# Mutating a minibinder against a DUF3859 domain-containing protein

The target was a DUF3859 domain-containing protein from Pseudomonadota.

Target sequence: MFLPEDDQIYLAQKSLRYTLREEAAGQDIRRGIEFPEFEVPANLARKVNGQPVPGGQVRLLVLIPPGYAKVRLDSWYVSPGLFHLDGREVDRANGQQVLFGENWQFWSRHLTDGEWRADIDGLATYLQYIHSGLRAA

Starting binder sequence: MTAAERRELRRKLRRLGRNIRFLREKRRYYRELRQAARTGDGERVARLRQAARDEGYMPLAPQDLEASLRDHAQLRARYLERIRAA

Structure prediction before any mutation:
């Protein structure tokens, strides 16, 4: 288990379904946590058979860097991809990355060093940051 | 429960307490910002926004801040229950 104990207790407290992922990345190990049933706010749409369908759930992936939670979390990834209700691409979420053998829409969002408080912030705050970022898209 | 386990739980409670205080301070900031905006005090709004950037608060919308506070309170209650059950 590569998550801090506070995160493990938080996940159990919320009864969140999640999957821990690992893969080789050169000489390093890439690690992530996937949430298969992450809620999408109504301002965003998945595409179902080419048509925007507001809301619903997506798979959410957050990469867990070495040294977390002293090192901040950064960005997130979703599958299937999310778009504006009219089908337009979301700014700074128009790219794709292959992670853990799968294709993910990359949401490029960055906290500054001062916005992350080491050993205080964690999944309990970062998932809410993701919710806030999705609502503001 | 062992003495080591009790010390670990008390350490977690102190960390949660710091998290809760931080989130409450941020909630107070949002209330002040809303008040300043409601009264049309644009200069105060600008000052409050700059202070938040300078202090490095994670950008959470007010509703998500409230959700985080509820989550932390629930987690704290769980830790307290574990101490009491020992």

Every structure and every verdict on binding came from computational prediction, and none from measurement.

## 1. Q74E

The binder's Q74, in helix 3, only grazed target Q13. Its mutation to glutamate was predicted to be tolerated, with no real change in rank, so the starting design remained the template, the best design so far on which each step was built. E74 formed a salt bridge with target K14, perhaps worth too little to offset the cost of taking water from the charges.

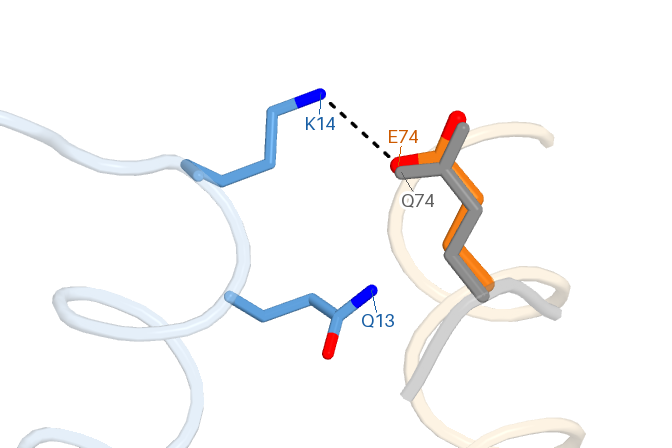
Q74E beside target Q13 and K14, with the old side chain gray, the new one orange and target residues blue. Only one of the repeated predictions is pictured each time, with dashes for its possible hydrogen bonds; the description keeps to bonds found in a majority of the models.

## 2. A61D

A61, in the binder's loop before helix 3, hydrogen-bonded through its backbone to target S132. With aspartate there, the design ranked far worse and was dropped. No reliable complex emerged. Binder D64 already paired with target R135, and another carboxylate so near may have crowded the site with negative charge.

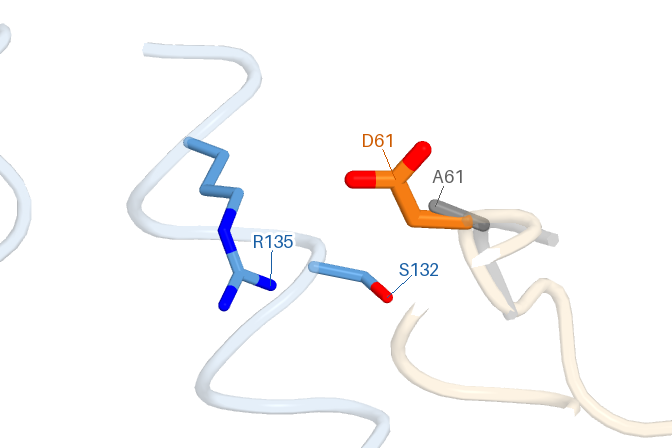
A61D with target S132 and R135.

## 3. R15E and D71Q

In helix 1, binder R15 formed a salt bridge with target D6 and lay against D119. In helix 3, binder D71 hydrogen-bonded to target Y10 and paired with K14. Mutating both was predicted to be highly damaging, and the template was retained. The variant could not be placed with confidence. Lost charge complementarity was a likely cause, although neither mutation was tested alone.

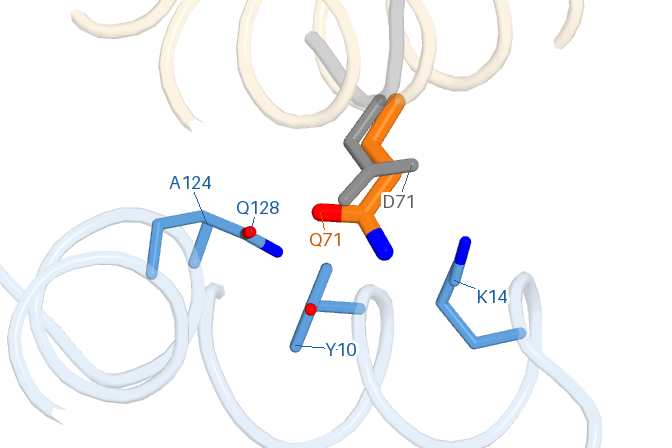
D71Q, with the variant laid onto the template's pose, near target Y10, K14, A124 and Q128.

## 4. S68N

The binder's S68, in helix 3, scarcely reached target A124, T125 and Q128. With asparagine in its place, the modelled interface improved greatly, and the variant became the template.

N68 rested against target T125 and hydrogen-bonded to it, suggesting that the longer polar side chain spanned a gap that serine could not. Along the same helix, binder A67 came to rest on target Q128 and binder L75 on target D6. Some contacts were given up, including the hydrogen bond from binder D71 to target Y10.

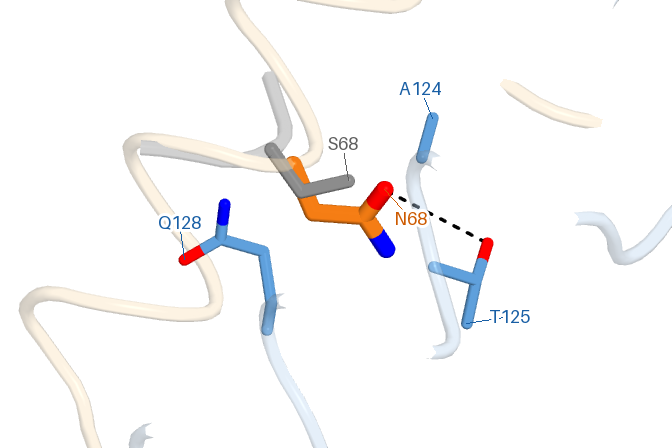
S68N facing target A124, T125 and Q128.

## 5. M58P

M58, in the binder's loop, nestled among target L111, W116, T125 and Y129. The proline variant ranked about level and was not adopted. P58 kept these contacts except that with W116. Its compact ring apparently covered enough of this largely hydrophobic patch to stand in for methionine.

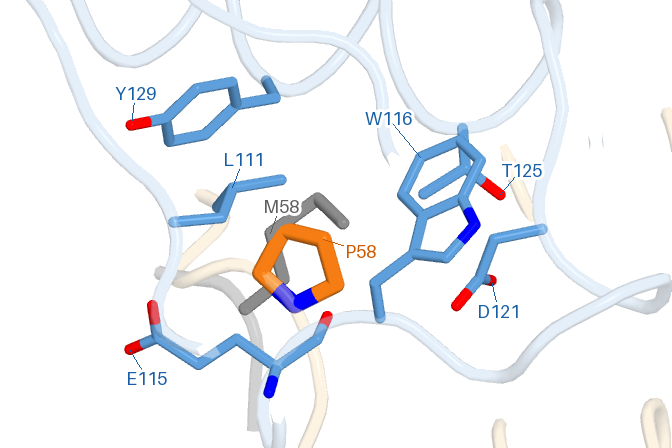
M58P among target L111, W116, T125 and Y129.

## 6. N68Q

This step added a methylene group to binder N68, the hydrogen-bond partner of target T125. The modelled interface deteriorated sharply, and asparagine stayed. Q68 bonded to the backbone of T125 and also touched target Q128, while binder L75 and R78 lost contact with target D6 and I9, respectively. Since the amide group was unchanged, the extra length probably disturbed the seating of helix 3.

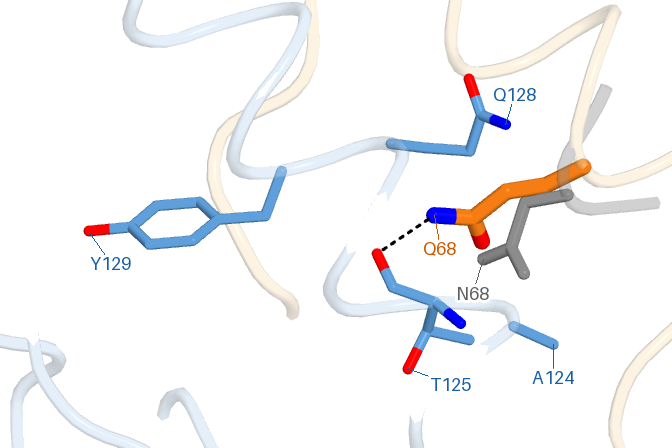
N68Q with target A124, T125, Q128 and Y129.

## 7. N19E and F22K

In helix 1, binder N19 hydrogen-bonded to target R117 and touched I120, while binder F22 lay against the same arginine. The double mutant ranked far worse and was set aside.

E19 made a salt bridge with R117, but K22 found no lasting partner, and the bridge between binder K12 and target E5 disappeared. An aromatic ring can lie favorably against arginine, whereas lysine brings a like charge. That made F22K a plausible culprit, though this step did not isolate it.

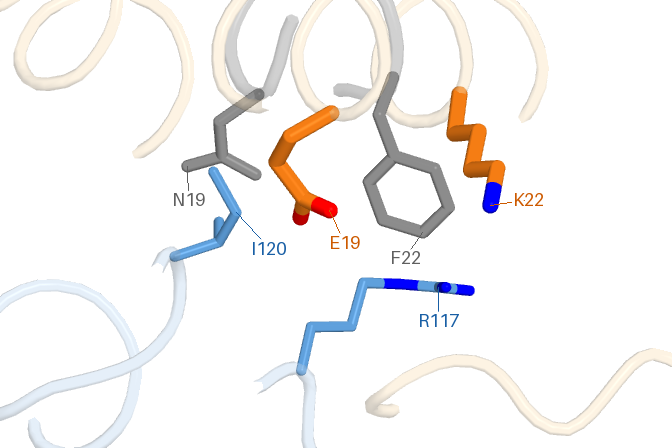
N19E and F22K near target R117 and I120.

## 8. Y57P, P59F, L60H and D71I

In the binder's loop, Y57 brushed target E115, P59 touched target Y129, and L60 covered target Q128 and Y129. Binder D71, in helix 3, paired with target K14. Together the mutations were predicted to be severely damaging, and none was kept.

The binder shifted. Its P57 now met target E115 and Y129, F59 met Q128, H60 met T125, and I71 lay on I9 and Q13. Binder A61 lost its backbone bond to target S132. The reshaped loop and the missing salt bridge could each have contributed to the slip.

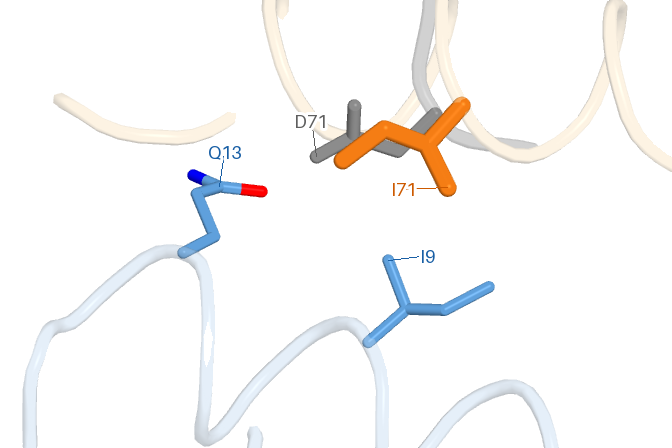
D71I, with the old binder laid onto the new pose, beside target I9 and Q13.

## 9. N19E, K26R, A61D and D64G

Binder N19 contacted target R117 and I120, while K26, also in helix 1, had no stable partner. The backbone of binder A61 bonded to target S132. Binder D64, early in helix 3, hydrogen-bonded to target S132, paired with R135 and touched Q128 and H131. The combination ranked better and became the template.

D61 kept the backbone bond and took up a side-chain hydrogen bond to S132 and the salt bridge to R135, while G64 hardly met the target. E19 paired with R117 despite lying near the like charge of target D121, and R26 stayed uninvolved. Binder M58 extended its contacts to target D121 and Y126.

In effect, the carboxylate had moved from position 64 to 61. The contrast with step 2 suggested that D61 fitted once its acidic neighbor was gone, although no single mutation could be credited.

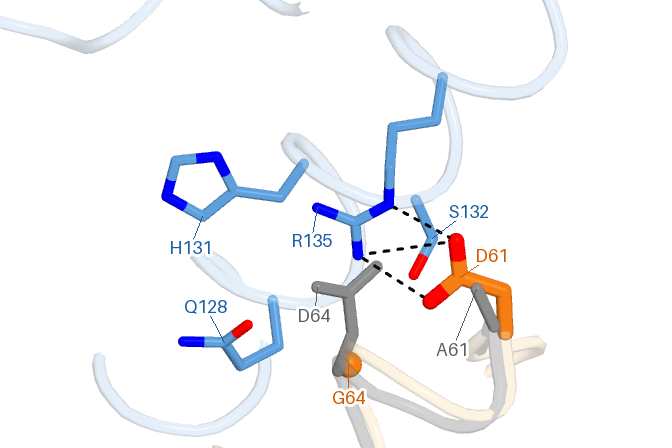
D64G and A61D with target Q128, H131, S132 and R135.

## 10. F22P

Proline replaced binder F22, whose ring rested on target R117. The modelled interface deteriorated greatly, and the mutation was discarded. The binder adopted a different pose, with P22 only skimming target R72. Proline both removed the aromatic surface and lacked the backbone NH of a regular helix, so it may also have distorted helix 1.

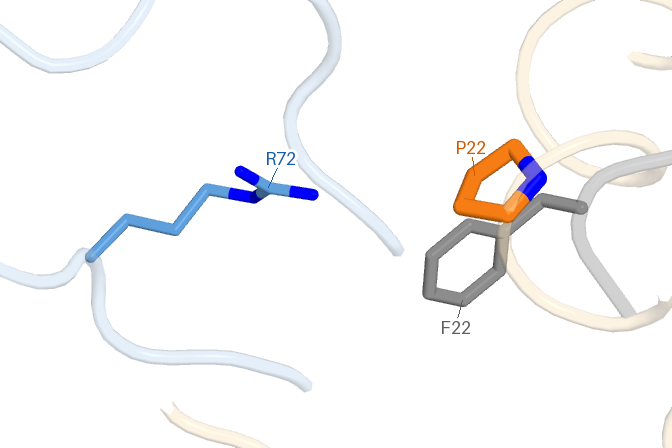
F22P, with the old binder laid onto the new pose, near target R72.

## 11. K12L and F22L

Both mutations fell in helix 1, where binder K12 paired with target E5 and binder F22 leaned on target R117. The variant ranked far worse, leaving the template in place. Prediction yielded no trustworthy pose. Leucine could supply neither the charge nor the flat ring, and either loss might have been responsible.

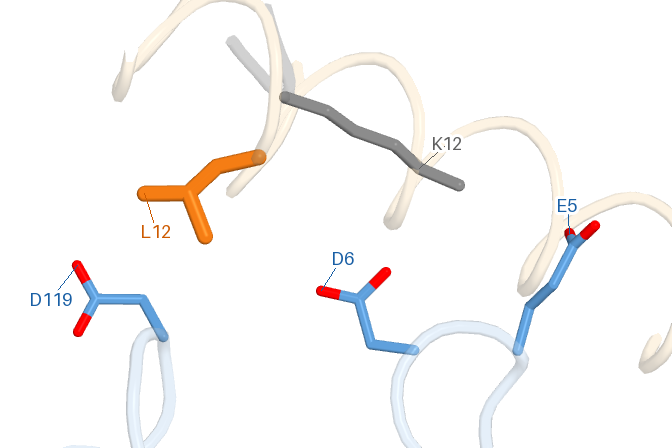
K12L near target E5, D6 and D119.

## 12. D61S

The binder's D61 hydrogen-bonded to target S132 and formed a salt bridge with R135. Serine was predicted to be strongly damaging and was not retained. No dependable binding mode was found. A hydroxyl can still hydrogen-bond, so the result pointed to the charge: with glycine at binder position 64, no acid remained there to meet R135.

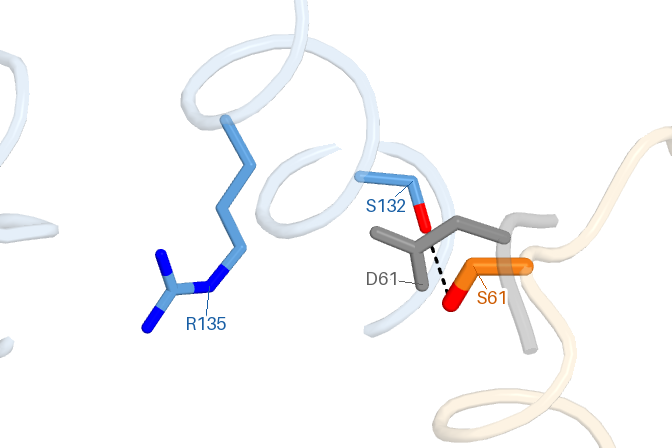
D61S beside target S132 and R135.

## 13. E8R and L13V

Neither E8 nor L13, in the binder's helix 1, held a persistent contact with the target, although E8 had lain near the like charge of target E5 in the starting design. The pair of mutations was predicted to be advantageous and entered the template.

R8 formed a salt bridge with E5, and binder Y79 also came against that residue, while V13 made no consistent contact. Better charge matching was the simplest explanation, but an indirect effect of L13V could not be excluded.

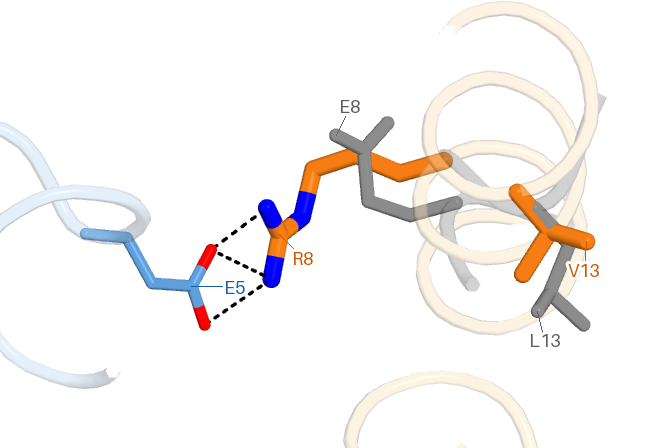
E8R and L13V with target E5.

## 14. E19K, L60S, Q63H and R82K

Binder E19 paired with target R117, and L60 in the loop covered target Q128 and Y129. In helix 3, binder Q63 touched target R135 and binder R82 paired with target E5. With all four mutated, the modelled interface deteriorated severely, and the template stood. The binder's placement became uncertain. Lysine facing R117 and the loss of leucine's hydrophobic surface were both credible causes, but the effects could not be separated.

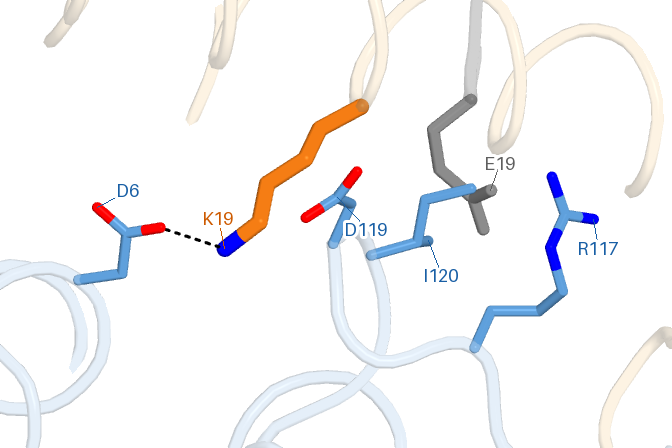
E19K near target D6, R117, D119 and I120.

## 15. D61A

This step returned binder D61, the partner of target S132 and R135, to its original alanine. The revertant ranked far worse, so aspartate was kept. There was no reliable pose to inspect. Alanine had served while binder D64 supplied a carboxylate; here, as in step 12, R135 was probably left without a countercharge.

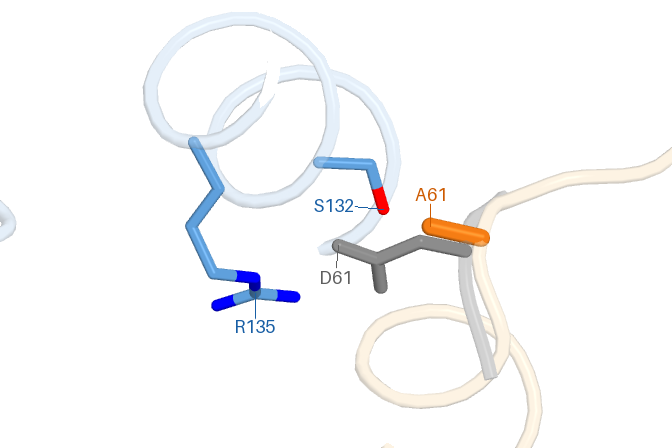
D61A, with the variant laid onto the template's pose, beside target S132 and R135.

## 16. Q74R

Binder Q74, in helix 3, made only glancing contact with target Q13 and K14. Arginine was predicted to be tolerated but left the ranking essentially unchanged, and it was not carried forward. R74 hydrogen-bonded to Q13 through its backbone. Taken with step 1, this suggested a peripheral position, indifferent to either charge.

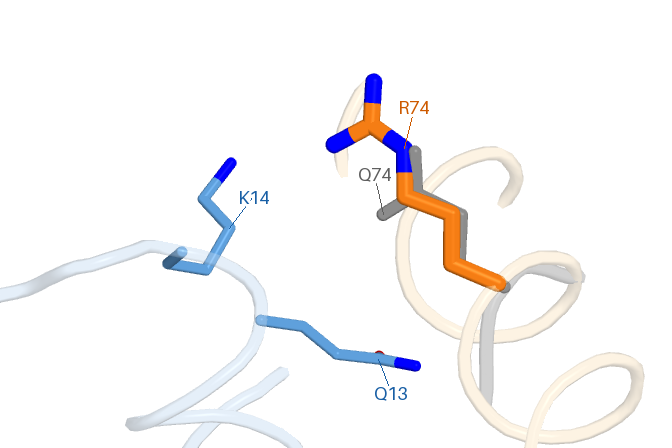
Q74R beside target Q13 and K14.

## 17. D61E and G64W

Binder D61 engaged target S132 and R135, while binder G64 lay at the edge of contact with those residues and Q128. Enlarging both was predicted to be very damaging, and the variant was dropped.

E61 still hydrogen-bonded to S132 but lost the backbone bond and the salt bridge to R135. W64 pressed on target Q128 and H131, and binder R8 and K12 lost their bridges to target E5. The longer acid, the bulky indole or both may have pushed these charge pairs out of alignment.

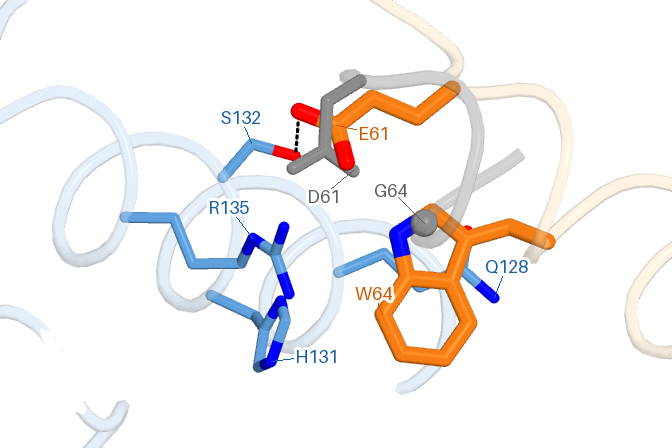
D61E and G64W with target Q128, H131, S132 and R135.

## The final design

The best design was the template reached in step 13, carrying E8R, L13V, N19E, K26R, A61D, D64G and S68N. It ranked far better than the start, and its interface was predicted with confidence.

Final binder sequence: MTAAERRRLRRKVRRLGREIRFLRERRRYYRELRQAARTGDGERVARLRQAARDEGYMPLDPQGLEANLRDHAQLRARYLERIRAA

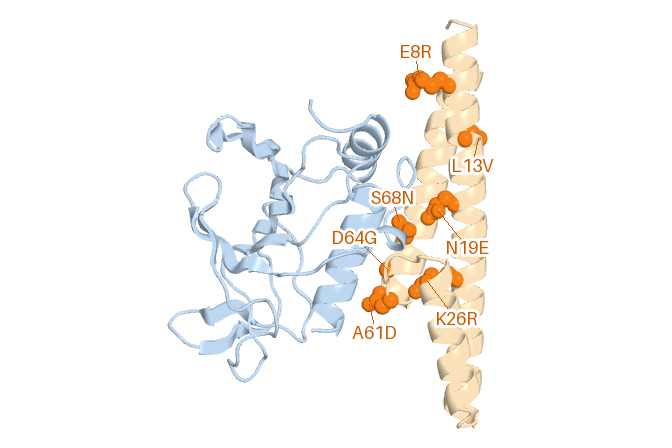
The whole final complex, with the target pale blue, the binder pale orange and side chains that differ from the start as orange spheres.

## What the target wanted from a binder

The predictions favored closely fitted polar side chains at binder positions 68 and 61, where single mutations gave clear evidence. Asparagine at 68 suited target T125, with serine apparently too short and glutamine too long. Target S132 and R135 called for an aspartate, supplied in the best design from position 61 with glycine at 64. Designs with aspartate at both positions, or at neither, ranked far worse.

The favored designs also matched the target's other charges, though this evidence came from combined mutations. Binder R8, K12 and R82 surrounded target E5, binder E19 met target R117, and binder D71 met target K14. Nonpolar contact came from binder M58, P59 and L60 around target Y129, from binder L75 and Y79 at target I9, and from the aromatic ring of binder F22 on R117.

Position 74 accepted either charge, and position 58 accepted proline. By contrast, every variant that replaced binder F22, L60 or D71 ranked far worse, albeit usually alongside other mutations. The predictions therefore favored keeping those residues, avoiding proline at position 22, and judging a new contact together with whatever it displaced elsewhere.